Mutational analysis of a nanobody designed against an archaeal nucleotidyltransferase domain

A helix-borne phenylalanine was the most distinctive residue of the site examined here, its aromatic ring lying among acidic and basic neighbours. The site belonged to a nucleotidyltransferase domain-containing protein from Candidatus Pacearchaeota archaeon, and the binder was a nanobody (VHH) of 124 residues. All structures and changes in binding reported here were predicted, not measured.

The target sequence was: MSKKIPNIEKILDFKEFLDDIVLVTGSYANNKQTSKSDIDLVIITKEDPFKKQKLIDNLTSLFLPKFHPIVISYKDFIEMLLDTKENYGKEIFKNRLLFRNSRRYYELIKEAVKNGFRG

The starting nanobody sequence was: QVQLQESGGGLEQAGDSLRLSCAASGLTVSEYAMGWFRQAPGKEREFVAYIYGSDGSTYYTNSVKGRFTISRDNAKNTVYLQMNSLKPEDTAVYYCARLISYSAEGNTRLNSYWGQGTQVTVSS

Backbone model:
Amino acid sequence: MSKKIPNIEKILDFKEFLDDIVLVTGSYANNKQTSKSDIDLVIITKEDPFKKQKLIDNLTSLFLPKFHPIVISYKDFIEMLLDTKENYGKEIFKNRLLFRNSRRYYELIKEAVKNGFRG
Amino acid sequence: QVQLQESGGGLEQAGDSLRLSCAASGLTVSEYAMGWFRQAPGKEREFVAYIYGSDGSTYYTNSVKGRFTISRDNAKNTVYLQMNSLKPEDTAVYYCARLISYSAEGNTRLNSYWGQGTQVTVSS
């Protein structure tokens, strides 16, 4: 990891996300952030994304800069990649910084490619 | 291709009941979180309720808790919103969605499928 994202280590230290893919997209991922930019955090999980969404919302609620955390399932991420319409999953594919479980991220990409994703 | 079709909206008086339906095609409602959002005039679309999981766990926004019940009929591939004890502040266009996020902005960003909406109007 060649880049520091404010408070990312507090998220990485939280045990509930140890098995999840943790990444950042948006302006912090492509060096276009300003002092007013929010951090677009993405967690991709095998588990119930709604329960984990509540956890990350609570964990990050008082952080500065503000986080916009989105937790999605493996299934939803793959389906976004395979959809014909532009979407957030394709935005993640084009512009991301991976902080945890990068091997598993690329396994999901490989599964999407097997089912028709062309990148 | 996923399509969600809401129906059952109408004009009601305060205290009345109304049931909304969301017929789905292109997805199986029991395999996803399904939910309702609503948009009052001049306001952003807001979360109302979801149903999720094999056991059909539900969650409601506070302003409707105890009055609204979300349910599904897996054989008809349909989600329902039973709205009891209607109030004028329930007046809105109601949208069915495959729920990926609690927020309407998040669901739109995540390219969730939305129906066209059904109007509910509650007069005092």
């Amino acid at each position: 990891m060649s880049k520091k994202i404010p408070n990312i280590e507090k998220i990485l230290d939280f045990k509930e996300f140890l098995d999840d893919i943790v990444l950042v997209t948006g302006s912090y991922a492509n060096n276009k952030q300003t002092s007013k930019s929010d951090i677009d955090l993405v967690i991709i999980t095998k588990e119930d994304p709604f329960k984990k969404q509540k956890l990350i919302d609570n964990l990050t609620s008082l952080f500065l800069p503000k986080f916009h955390p989105i937790v999605i399932s493996y299934k939803d991420f793959i389906e976004m990649l395979l959809d014909t319409k532009e979407n957030y999953g394709k935005e993640i594919f084009k512009n991301r910084l991976l902080f945890r479980n990068s091997r598993r991220y690329y396994e999901l990409i490989k599964e999407a490619v097997k089912n028709g994703f062309r990148g | 291709q996923v399509q969600l079709q809401e129906s059952g909206g109408g004009l009601e008086q305060a205290g009345d009941s109304l049931r909304l339906s969301c017929a789905a095609s292109g997805l199986t409602v029991s395999e996803y979180a399904m939910g309702w959002f609503r948009q009052a005039p001049g306001k952003e679309r807001e979360f109302v309720a979801y149903i999720y999981g094999s056991d059909g766990s539900t969650y409601y926004t506070n302003s409707v808790k105890g009055r609204f019940t979300i349910s599904r009929d897996n054989a008809k591939n349909t989600v329902y919103l039973q709205m009891n004890s209607l109030k004028p502040e329930d007046t809105a266009v109601y949208y069915c969605a495959r729920l990926i996020s609690y927020s309407a902005e998040g669901n739109t960003r995540l390219n969730s499928y939305w129906g066209q909406g059904t109007q509910v109007t509650v007069s005092s």

Residues were numbered sequentially along each chain, not by an antibody scheme. Each variant was made from, and compared with, the best design up to that point, termed the parent. The first parent was the starting nanobody, which could not be placed on the target with confidence.

What A104P in the binder's CDR3 did, in essence, was leave predicted binding as it was. Proline restricts the backbone of a loop, but this one formed no consistent contact with the target, and any stiffening brought no evident benefit. The mutation was not retained.

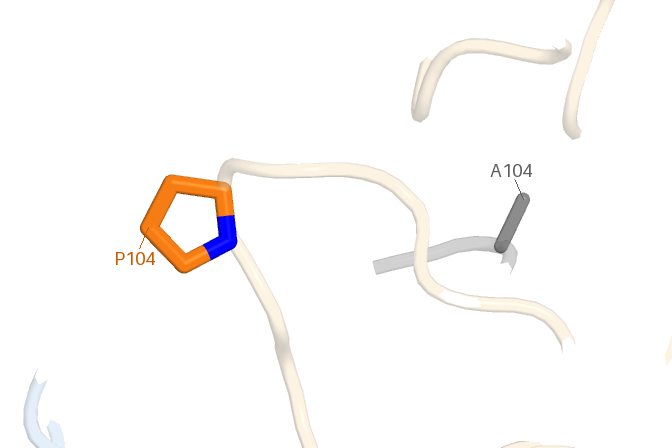
A104P, with the old binder laid onto the new pose, is shown in the colours used for all close-ups (old side chain gray, new one orange, target residues blue), although no target residue is near enough to be drawn. Each close-up shows one of several predicted models, with close polar atoms joined by dashes; the text counts only contacts that most of the models share.

For the variant carrying S101D and L110N, both in CDR3, binding was predicted to deteriorate. The pair added a negative charge and exchanged a hydrophobic side chain for an amide. Neither parent nor variant had a reliable placement, so contacts could not explain the result, and the starting design remained the parent.

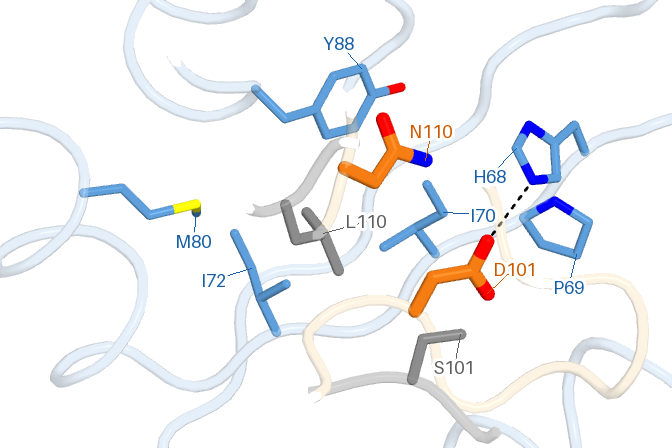
S101D and L110N are shown with target residues H68, P69, I70, I72, M80 and Y88.

The CDR3 mutation G106T was classed as affinity-enhancing in the prediction. The nanobody now adopted a defined pose, in which T106 rested against I70 on a strand of the target. Threonine offers a methyl group for such packing and allows the backbone less freedom than glycine, and either property may have helped settle the loop. This variant became the parent.

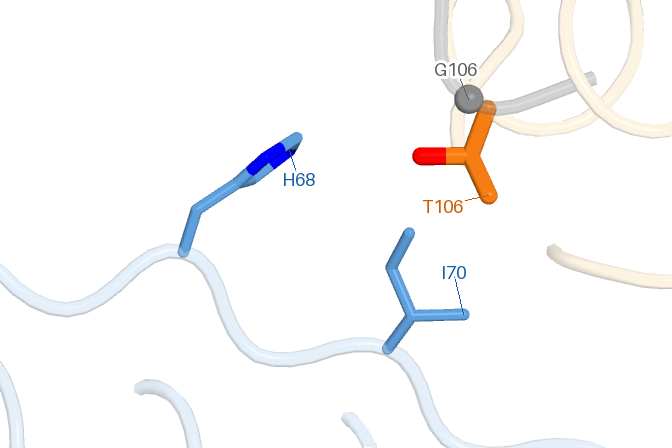
G106T is shown with target residues H68 and I70.

Set against that parent, L99F in CDR3 was computed to be about equivalent. Both leucine and phenylalanine lay against target F50, so the larger ring appeared to fill the same hydrophobic role. Elsewhere, binder N111 gained contact with target N87, while binder Y102 lost contact with target Q53. Leucine was kept.

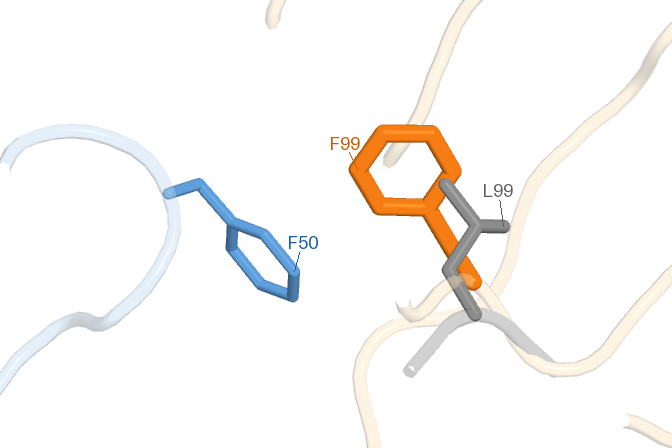
L99F is shown with target residue F50.

The joint effect of Y59H in CDR2 and L110W in CDR3 was to reduce predicted binding. In the parent, binder Y59 had packed against target K54 and formed a hydrogen bond with it, while binder L110 had sat against target M80 and Y88. The variant had no dependable pose. Tryptophan may have been too bulky for the space that leucine occupied, or histidine too short to replace tyrosine, but the two effects could not be separated. Both mutations were discarded.

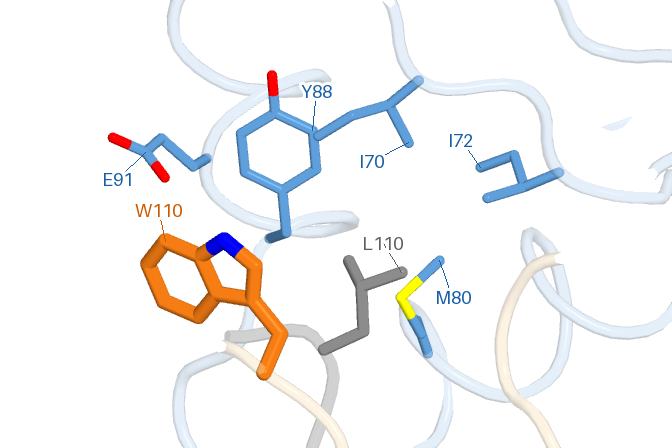
L110W is shown with target residues I70, I72, M80, Y88 and E91, the variant being laid onto the earlier design's pose.

With Y52F in CDR2 and I100N in CDR3, binding to the target was expected to weaken. Binder Y52 had covered target D48, P49 and F50, and binder I100 had packed against target I72 and D76. After the changes, the nanobody could no longer be positioned with confidence. Y52F removed only a hydroxyl, whereas I100N put a polar amide into a partly hydrophobic contact, which made it the likelier cause, although this variant did not isolate it. The parent was unchanged.

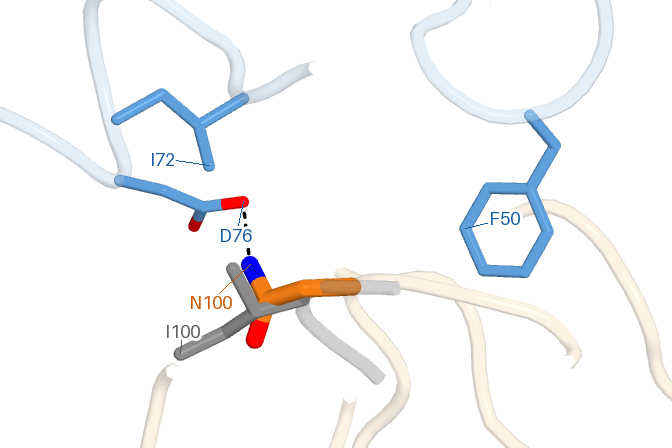
I100N is shown with target residues F50, I72 and D76.

The prediction marked R109Y in CDR3 as strongly affinity-enhancing. The arginine had formed a hydrogen bond with target H68 and leaned on target Y88, yet the tyrosine made no lasting contact, so its own interactions did not explain the gain. The interface shifted elsewhere: binder S101 gained a hydrogen bond to target Q53, and binder S103 packed against Q53 and formed a hydrogen bond with target D57. Meanwhile, binder Y59 lost its hydrogen bond to target K54, and binder Y102 lost its packing against target Q53 and K54. The mutation may therefore have acted indirectly, by letting CDR3 sit more favourably along this helix. It was carried forward.

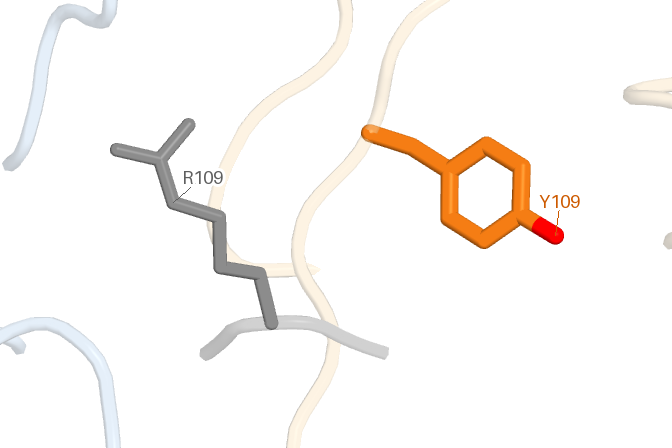
R109Y is shown with the old binder laid onto the new pose and no target residue near enough to be drawn.

Relative to the new parent, L99K in CDR3 came out far worse in modelled binding. Leucine had packed against target F50, and with lysine in its place no credible pose remained. Since phenylalanine had been tolerated here, the probable difficulty was the cost of stripping water from a charged group in a hydrophobic contact. The mutation was rejected.

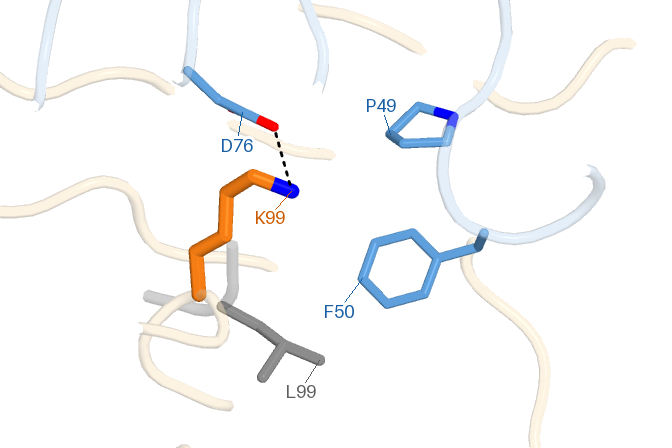
L99K is shown with target residues P49, F50 and D76.

What Y59D in CDR2 and S101A in CDR3 did together was boost predicted binding. Binder Y59 had by then only packed against target K54, whereas aspartate formed a salt bridge with that lysine. At binder position 101, the hydrogen bond from serine to target Q53 gave way to nonpolar contact between alanine and target I70. Both new contacts were chemically well matched, and neither mutation could be credited alone. The double variant became the parent.

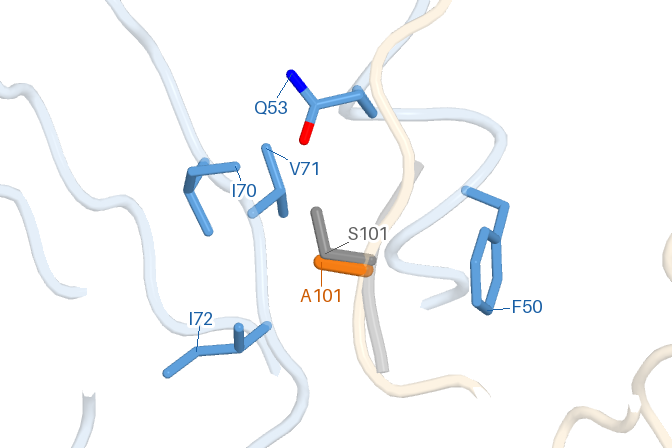
S101A is shown with target residues F50, Q53, I70, V71 and I72.

For the T108F variant, altered in CDR3, binding was predicted to persist largely unchanged. Threonine had rested on target H68, while phenylalanine met target I70 instead, and binder I100 lost its contact with target I72. The ring seemed to redistribute the packing without improving it, and it was not adopted.

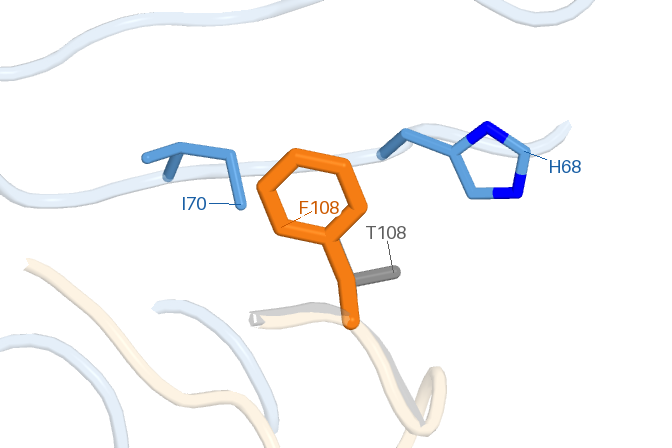
T108F is shown with target residues H68 and I70.

E105L in CDR3 was classed as affinity-neutral by the computation. Glutamate had lain against target D57, and leucine kept that contact while also reaching target S61. Removing an acid from beside another acid might have seemed helpful, but these polar partners perhaps offered little to a hydrophobic side chain. Glutamate stayed in the parent.

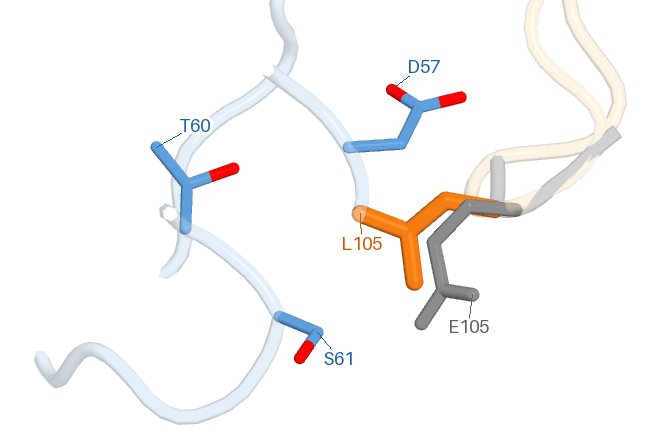
E105L is shown with target residues D57, T60 and S61.

Compared with the parent, L99M in CDR3 gave roughly equivalent predicted binding. Methionine packed against target F50 as leucine had, and binder Y102 also came into contact with that ring. Taken with the phenylalanine and lysine variants, this suggested that the position needed an uncharged, hydrophobic side chain but tolerated several shapes. The mutation was not carried forward.

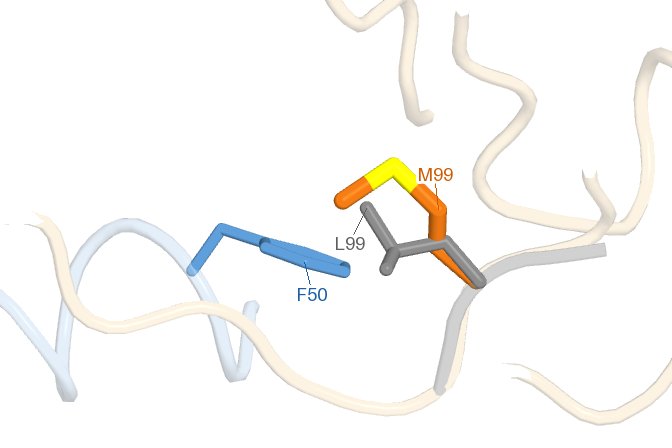
L99M is shown with target residue F50.

The effect of E31D in CDR1 was essentially to leave modelled binding where it stood. Binder E31 had formed a backbone hydrogen bond with target K75, whereas the shorter aspartate only grazed that residue. The bond apparently contributed little, and the parent was retained.

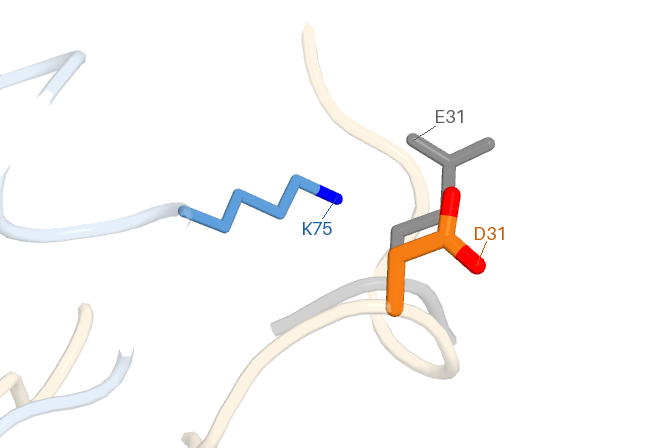
E31D is shown with target residue K75.

For Y52D in CDR2, binding to the target was expected to remain about the same. The tyrosine's packing against target D48, P49 and F50 was replaced by a salt bridge with target K51, at the price of bringing the new carboxylate close to that of D48. Binder D55 acquired the same attraction and repulsion. In addition, binder S54 gained a hydrogen bond to target D48, and binder Y32 lost one to target E79. The gains and losses plausibly cancelled, and tyrosine was kept.

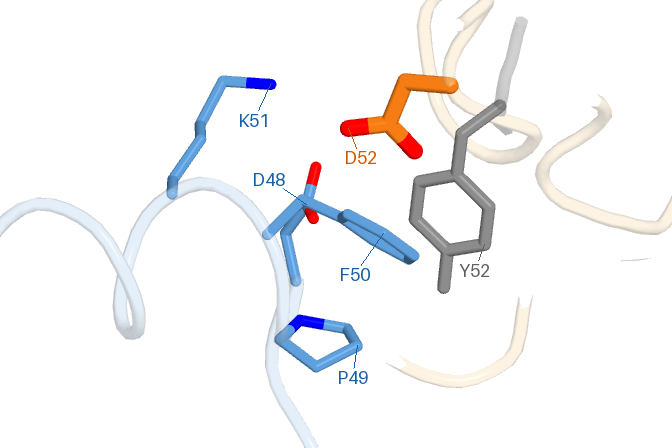
Y52D is shown with target residues D48, P49, F50 and K51.

I100V in CDR3 was predicted to be strongly affinity-reducing. Isoleucine had reached target I72, D76 and M80, but valine, smaller by a single carbon, touched only D76. The loss of both hydrophobic partners probably accounted for so large an effect from so conservative a change, and it agreed with the earlier suspicion about I100N. The mutation was discarded.

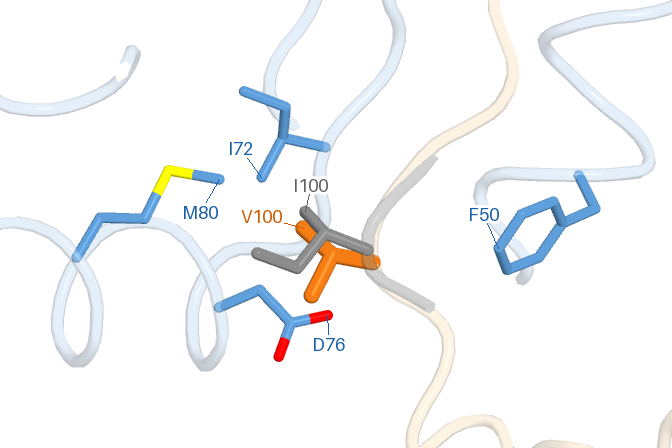
I100V is shown with target residues F50, I72, D76 and M80.

The best design overall combined Y59D, S101A, G106T and R109Y. It was predicted to bind far better than the starting nanobody, and its interface was modelled with confidence.

Its sequence was: QVQLQESGGGLEQAGDSLRLSCAASGLTVSEYAMGWFRQAPGKEREFVAYIYGSDGSTDYTNSVKGRFTISRDNAKNTVYLQMNSLKPEDTAVYYCARLIAYSAETNTYLNSYWGQGTQVTVSS

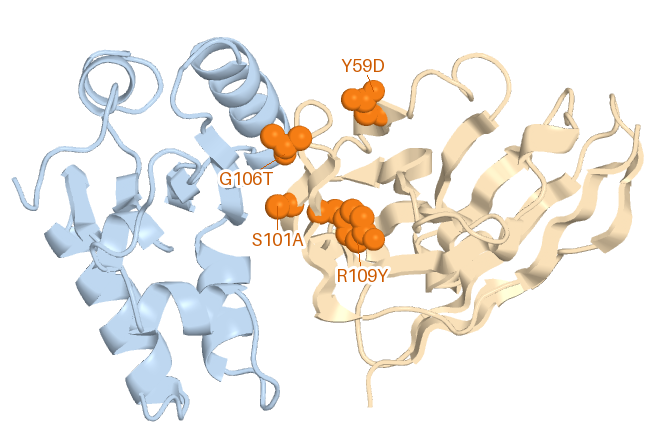
The whole final complex is shown with the target in pale blue, the binder in pale orange and the side chains that differ from the start as orange spheres.

Taken together, the predictions favoured a binder that laid a hydrophobic stretch of CDR3 across target F50, I70, I72, M80 and Y88. Binder position 99 needed a nonpolar side chain against target F50, with leucine, phenylalanine and methionine serving about equally, and binder A33, Y50 and Y52 surrounded the same ring. Binder position 100 appeared to need the full reach of isoleucine to meet target I72 and M80. Threonine was preferred to glycine at binder position 106, where it finally lay against target H68, and tyrosine was much preferred to arginine at 109 despite making no steady contact. Alanine at 101, against target I70, and leucine at 110, against target Y88, were supported only by variants with paired mutations.

Around this centre, the favoured design met polar target residues with complementary partners. Binder D59 paired with target K54, binder R98 with target D76 and E79, binder Y32 with target E79, and binder S103 with target D57, although none of these contacts was tested alone. The replacements tried at binder positions 31, 52, 104, 105 and 108 made little predicted difference. The predictions argued most clearly against a charged residue such as lysine at binder position 99 and a shorter side chain at 100, and more tentatively against an acid at 101 or a polar or much bulkier residue at 110.